The target is the biotin carboxyl carrier protein subunit of acetyl-CoA carboxylase from Eubacteriales.

Target sequence: MAIPVNSPMVGRLISINVQVGDQVKENDPVAALEAMKMEVKIYSPASGAVKEIKAAPGEVVSPDTVILTLE

Starting nanobody, numbered sequentially along its chain: ELQLVESGGGLVQAGGSLTVSCAASGFTFSTFMMGWSRQAPGKERELVAYITNRGDTEYEDTVKGRFTISRDNAKNTLYLQMNSLKPEDTAMYYCARLASGGYERPYWGQGTQVTVSG

In silico complex, binder last:
Amino acid sequence: MAIPVNSPMVGRLISINVQVGDQVKENDPVAALEAMKMEVKIYSPASGAVKEIKAAPGEVVSPDTVILTLE
Amino acid sequence: ELQLVESGGGLVQAGGSLTVSCAASGFTFSTFMMGWSRQAPGKERELVAYITNRGDTEYEDTVKGRFTISRDNAKNTLYLQMNSLKPEDTAMYYCARLASGGYERPYWGQGTQVTVSG
């Protein structure tokens, strides 16, 4: 079952710092967005392998936006 | 019910210090990334600092070195210690519960006013 990684708030995605297949640990920073004049890191909610990247740098994201999934 | 209640704002002279607090209830405080934002008259709200559930902190560039965000998970309380205050720091300061990788939407408190004179 895939675990979604969502944005913590509305912002513009700056970077995705992992690739499909990478192993991440809970609380690893995996992406960054710009929100409210500050760079905000997006942290993994769990340990697992990156299954799919679902958003791209430059996109506007929100808490409803799945950035990537873990398995 | 979910509540974020800010307190500790007031009038302070430039160069002074102030601590604002946010009492949280109605959710599992220790599992959320928390933050402070501020809004000055005529300006958009801006994020000032955040702290992860693990205690990692990040700061907006103009407050780095002057402000310290902290949390006390046993008391469900978020803090912002503000030192070396400048008139430019005058704003309404808002406590925020940020999403921690799920579908939870950000939630903002009612705010506490900080006014820096001089």

All structures and effects on binding described here come from computer prediction, with none measured in a laboratory.

## Candidate 1: Y50P

Problem: The binder's Y50, in CDR2, rests against target M38 and V40 and hydrogen-bonds to the backbone of target K41. What does Y50P do?

Solution: Predicted binding is greatly reduced, and no reliable complex emerges. Proline probably cannot reach these partners and may distort the backbone.

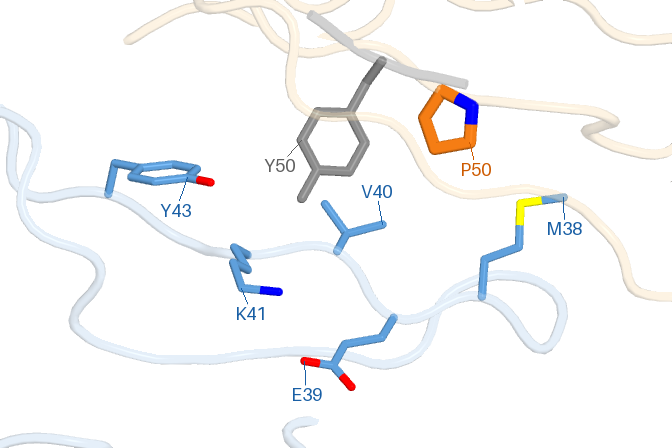
Y50P with the old side chain in gray, the new in orange, and target M38, E39, V40, K41 and Y43 in blue. Each close-up shows one of several predicted models, with close polar atoms joined by dashes; the text counts only contacts that most of the models share.

## Candidate 2: R105Q

Problem: In the binder's CDR3, R105 has no consistent partner on the target. How does R105Q fare?

Solution: Predicted binding is essentially unchanged, so the starting design remains the baseline. Glutamine meets target P63 and hydrogen-bonds to target D64, showing that added contacts need not bring a gain.

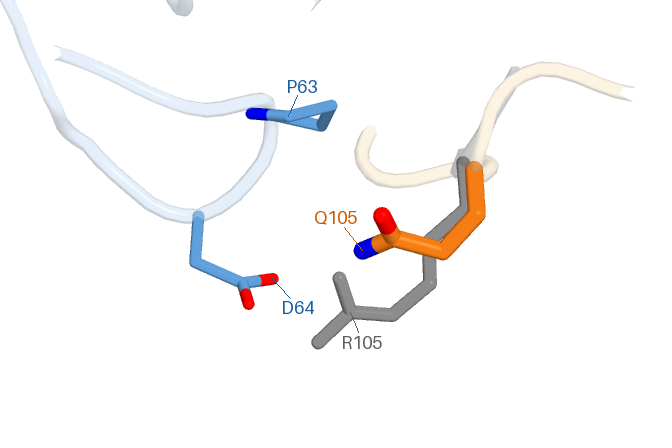
R105Q with target P63 and D64.

## Candidate 3: Y50V

Problem: Y50V puts a short, branched side chain where tyrosine meets target M38, V40 and K41. What follows?

Solution: The candidate ranks worse, with an uncertain placement. Valine is hydrophobic, but presumably lacks the reach and hydrogen bonding this site needs.

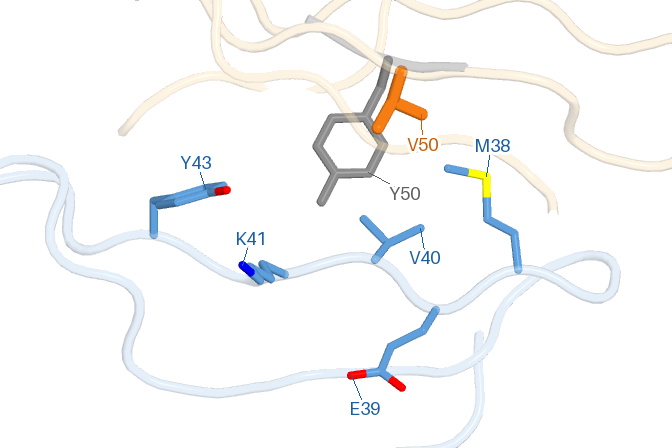
Y50V with target M38, V40 and K41.

## Candidate 4: M33V

Problem: The binder's M33, in CDR1, lies against target P8. What is the effect of M33V?

Solution: Predicted affinity is much lower, and the binding orientation is unresolved. Methionine's long, flexible chain may reach the proline ring where valine cannot.

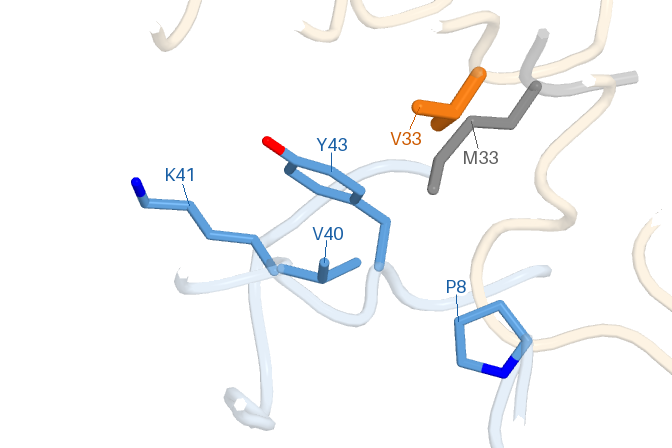
M33V with target P8, V40, K41 and Y43.

## Candidate 5: Y50A

Problem: Y50A leaves a methyl group in place of the tyrosine contacting target M38, V40 and K41. How does it rank?

Solution: It ranks far worse and yields no dependable complex. Alanine likely gives up both the nonpolar packing and the hydrogen bond.

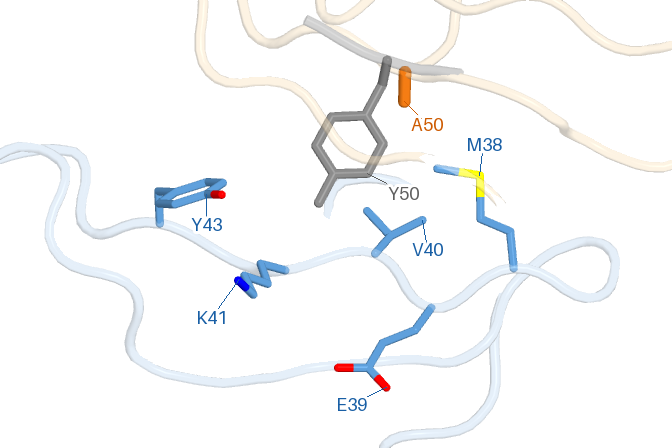
Y50A with target M38, V40 and K41.

## Candidate 6: E58Y

Problem: The binder's E58, in CDR2, forms a salt bridge with target K41. What happens with E58Y?

Solution: The swap is computed to be unfavorable, leaving the nanobody's position unclear. A neutral tyrosine probably cannot replace the charge pairing with lysine.

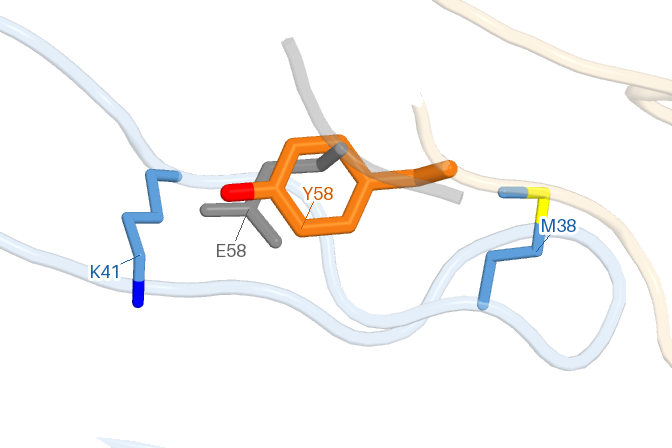
E58Y with target M38 and K41.

## Candidate 7: Y50F

Problem: Y50F removes the hydroxyl from the tyrosine that touches target M38, V40 and K41. What is the result?

Solution: Predicted binding is sharply reduced, with no trustworthy arrangement of the chains. Since the ring remains, this suggests that the hydroxyl's bond to the target K41 backbone matters.

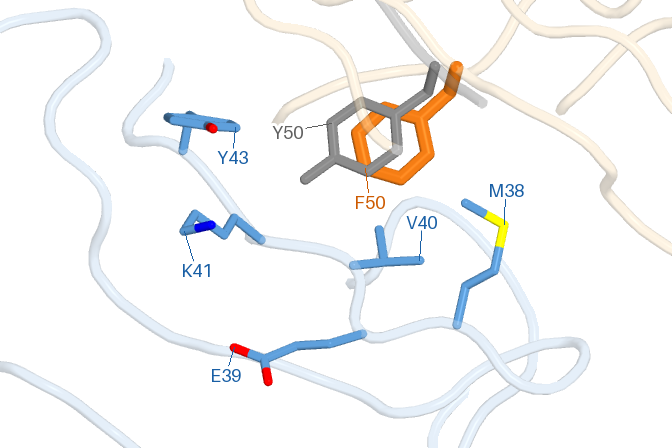
Y50F with target M38, V40 and K41.

## Candidate 8: R54Y

Problem: The binder's R54, in CDR2, leans on target N27. How does R54Y compare?

Solution: Predicted binding is improved, and R54Y enters the baseline. Tyrosine lies against target E26 and N27 and hydrogen-bonds to E26, while binder D56 gains a hydrogen bond to target N27. A better polar fit to this loop may explain the gain.

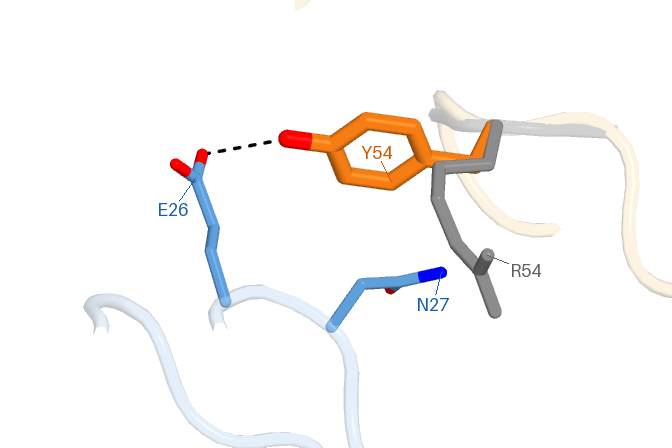
R54Y with target E26 and N27.

## Candidate 9: Y50W

Problem: Binder Y50 now also touches and hydrogen-bonds to target Y43, alongside its contacts with M38, V40 and K41. What does Y50W bring?

Solution: The candidate ranks far worse and cannot be placed reliably. Tryptophan may be too bulky, and its hydrogen-bond donor sits differently.

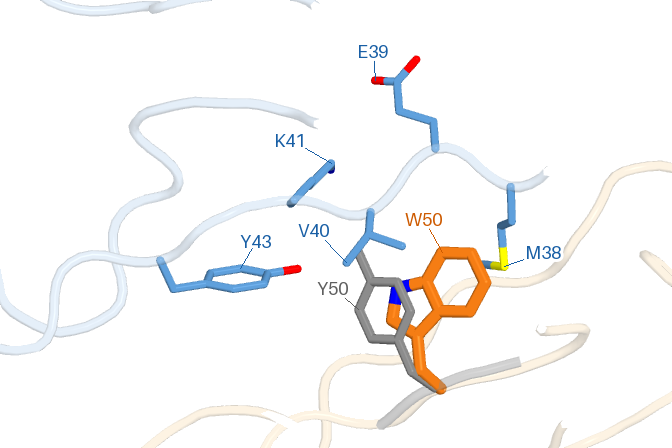
Y50W laid onto the earlier design's pose, with target M38, V40, K41 and Y43.

## Candidate 10: Y50F

Problem: With R54Y present, binder Y50 contacts target M38, V40, K41 and Y43. How does Y50F behave in this setting?

Solution: Predicted affinity is again much lower, without a well-defined complex. The hydroxyl appears important in either background.

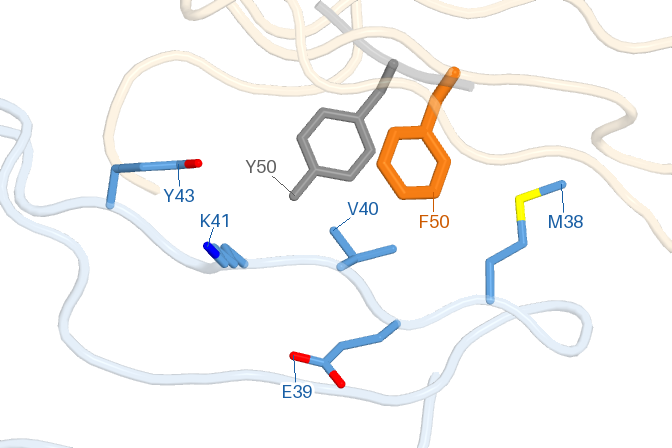
Y50F with target M38, V40, K41 and Y43.

## Candidate 11: Y54D

Problem: Binder Y54 touches target E26 and N27, hydrogen-bonding to E26. Where does Y54D rank?

Solution: It ranks about level, and the baseline keeps Y54. Aspartate touches and hydrogen-bonds to target N27, binder D56 loses its own bond there, and binder M33 meets target Y43. The ring thus seems dispensable. What helps may be a hydrogen bond to N27 by either route, or simply removing arginine.

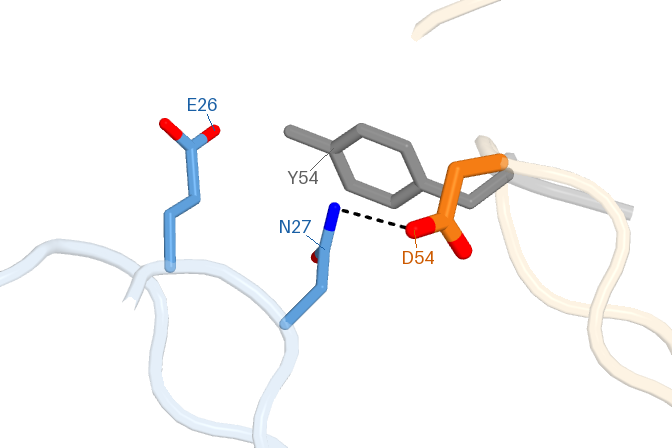
Y54D with target E26 and N27.

## Candidate 12: T52Y

Problem: The binder's T52, in CDR2, sits against target Y43. What comes of T52Y?

Solution: The swap is computed to be strongly unfavorable, and the binding mode becomes uncertain. There is probably too little room here for another aromatic ring.

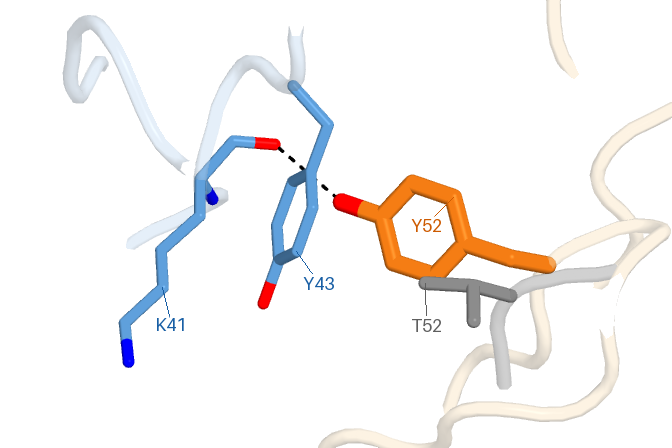
T52Y with target K41 and Y43.

## Candidate 13: Y50R

Problem: Y50R places a long, positive side chain where tyrosine meets target M38, V40, K41 and Y43. How does the design respond?

Solution: Predicted binding is heavily reduced, and no clear interface results. Arginine can donate hydrogen bonds, but its charge and shape likely suit this largely nonpolar patch poorly.

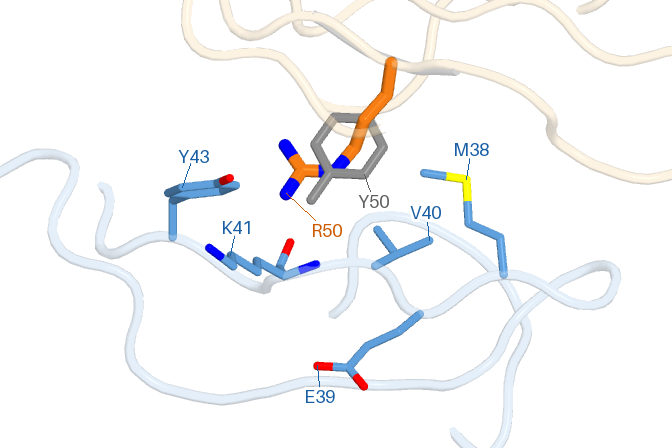
Y50R laid onto the earlier design's pose, with target M38, V40, K41 and Y43.

## Candidate 14: G101R

Problem: The binder's G101, in CDR3, just grazes target P45. What does G101R change?

Solution: Predicted affinity is higher, and G101R joins R54Y in the baseline. Arginine finds no lasting partner, although binder Y103 now touches target D64. The effect may be indirect, as the contacts do not clearly explain it.

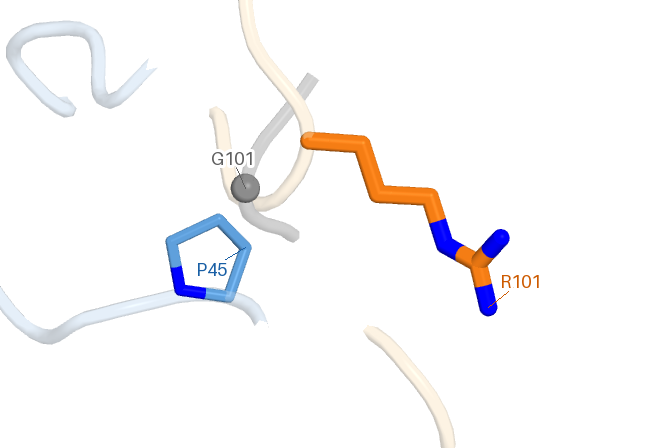
G101R with target P45.

## Candidate 15: A99L

Problem: The binder's A99, in CDR3, nestles against target P8 and P63 and shares a backbone-to-backbone hydrogen bond with P8. How does A99L fare?

Solution: It ranks far worse. Leucine still touches P8 but loses the hydrogen bond and the P63 contact. Binder L98 and Y103 part from target M9 and D64, respectively, while binder M33 gains target Y43. The extra bulk plausibly pushes CDR3 out of position.

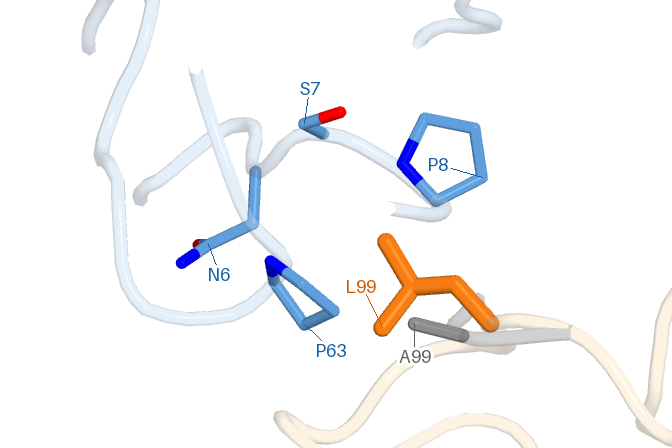
A99L with target N6, S7, P8 and P63.

## Candidate 16: P106E

Problem: The binder's P106, in CDR3, contacts target M9 and P63. What is the effect of P106E?

Solution: The swap is computed to be favorable and is added to the baseline. Glutamate keeps the M9 contact, gives up P63, and hydrogen-bonds to the backbone of target V10. That bond, which proline's side chain cannot make, may anchor the loop.

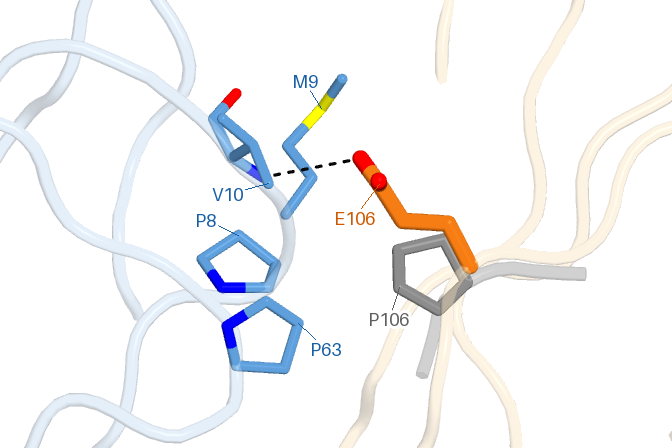
P106E with target P8, M9, V10 and P63.

## Candidate 17: Y103M

Problem: The binder's Y103, in CDR3, rests on target N6 and D64, and its backbone hydrogen-bonds to that of target P63. What happens with Y103M?

Solution: Predicted binding is reduced. Methionine only brushes P63 and D64, and the backbone bond is gone. The broad tyrosine ring probably helps hold this stretch against the target.

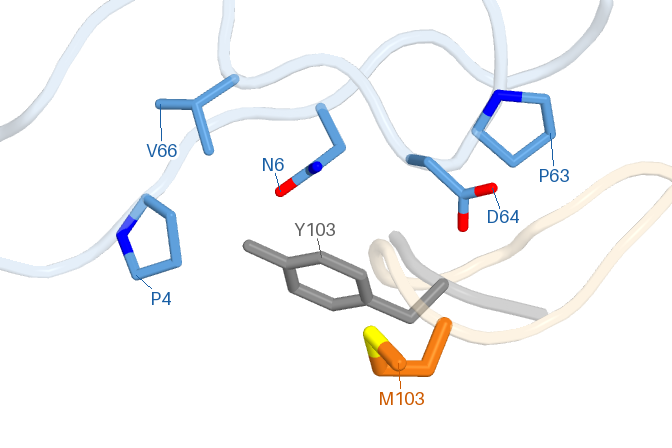
Y103M with target N6, P63 and D64.

## Candidate 18: G102S

Problem: The binder's G102, in CDR3, makes glancing contact with target N6 and P63. How does G102S compare?

Solution: Predicted affinity is lower, so glycine stays. Serine settles against target N6, but binder Y103 loses its contact there and binder M33 separates from target P8. Glycine's small size or flexibility may let these residues seat properly.

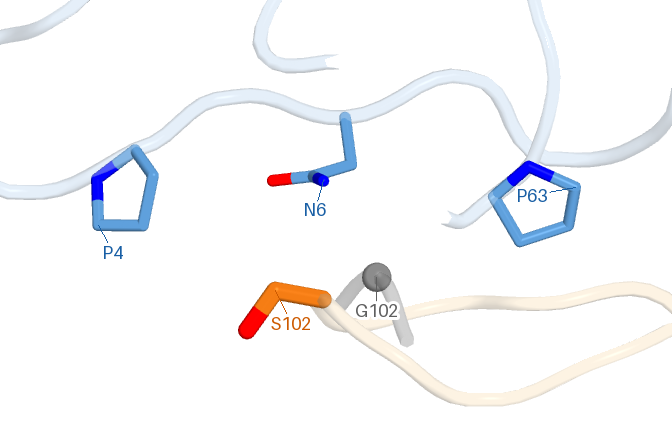
G102S with target P4, N6 and P63.

## What the predictions favor

The best design carries R54Y/G101R/P106E. It ranks far better than the starting nanobody, though confidence in its modelled interface is only moderate.

Final sequence: ELQLVESGGGLVQAGGSLTVSCAASGFTFSTFMMGWSRQAPGKERELVAYITNYGDTEYEDTVKGRFTISRDNAKNTLYLQMNSLKPEDTAMYYCARLASRGYEREYWGQGTQVTVSG

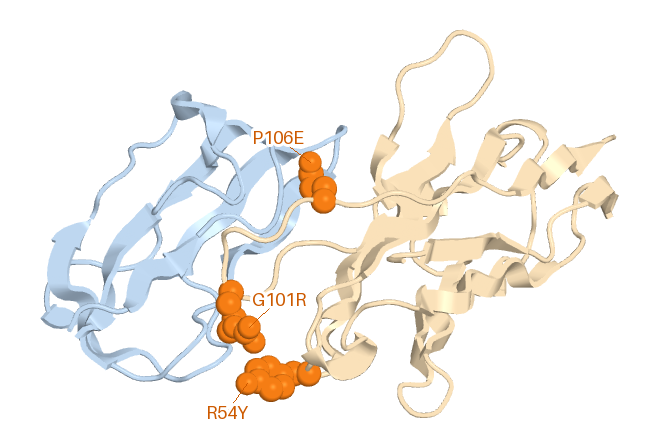
The final complex, with the target pale blue, the binder pale orange, and the R54Y/G101R/P106E side chains as orange spheres.

In CDR2, the predictions favor tyrosine at binder position 50, covering target M38, V40 and Y43 and bonding to the K41 backbone. They also favor a compact T52 beside target Y43 and an acidic E58 opposite target K41. At position 54, facing target N27, tyrosine and aspartate serve about equally. In CDR1, the long M33 suits target P8.

In CDR3, they favor small residues at 99 and 102, arginine at 101 for unclear reasons, tyrosine at 103 against target N6 and D64, and glutamate at 106 reaching the target V10 backbone. Binder framework residues R45, E46, L47 and W108 engage target M36 through M38, but their preferences are untested.

The predictions argue against replacing binder Y50, even with another aromatic, adding bulk at 52, 99 or 102, shortening M33, or removing the charge at 58 or the ring at 103.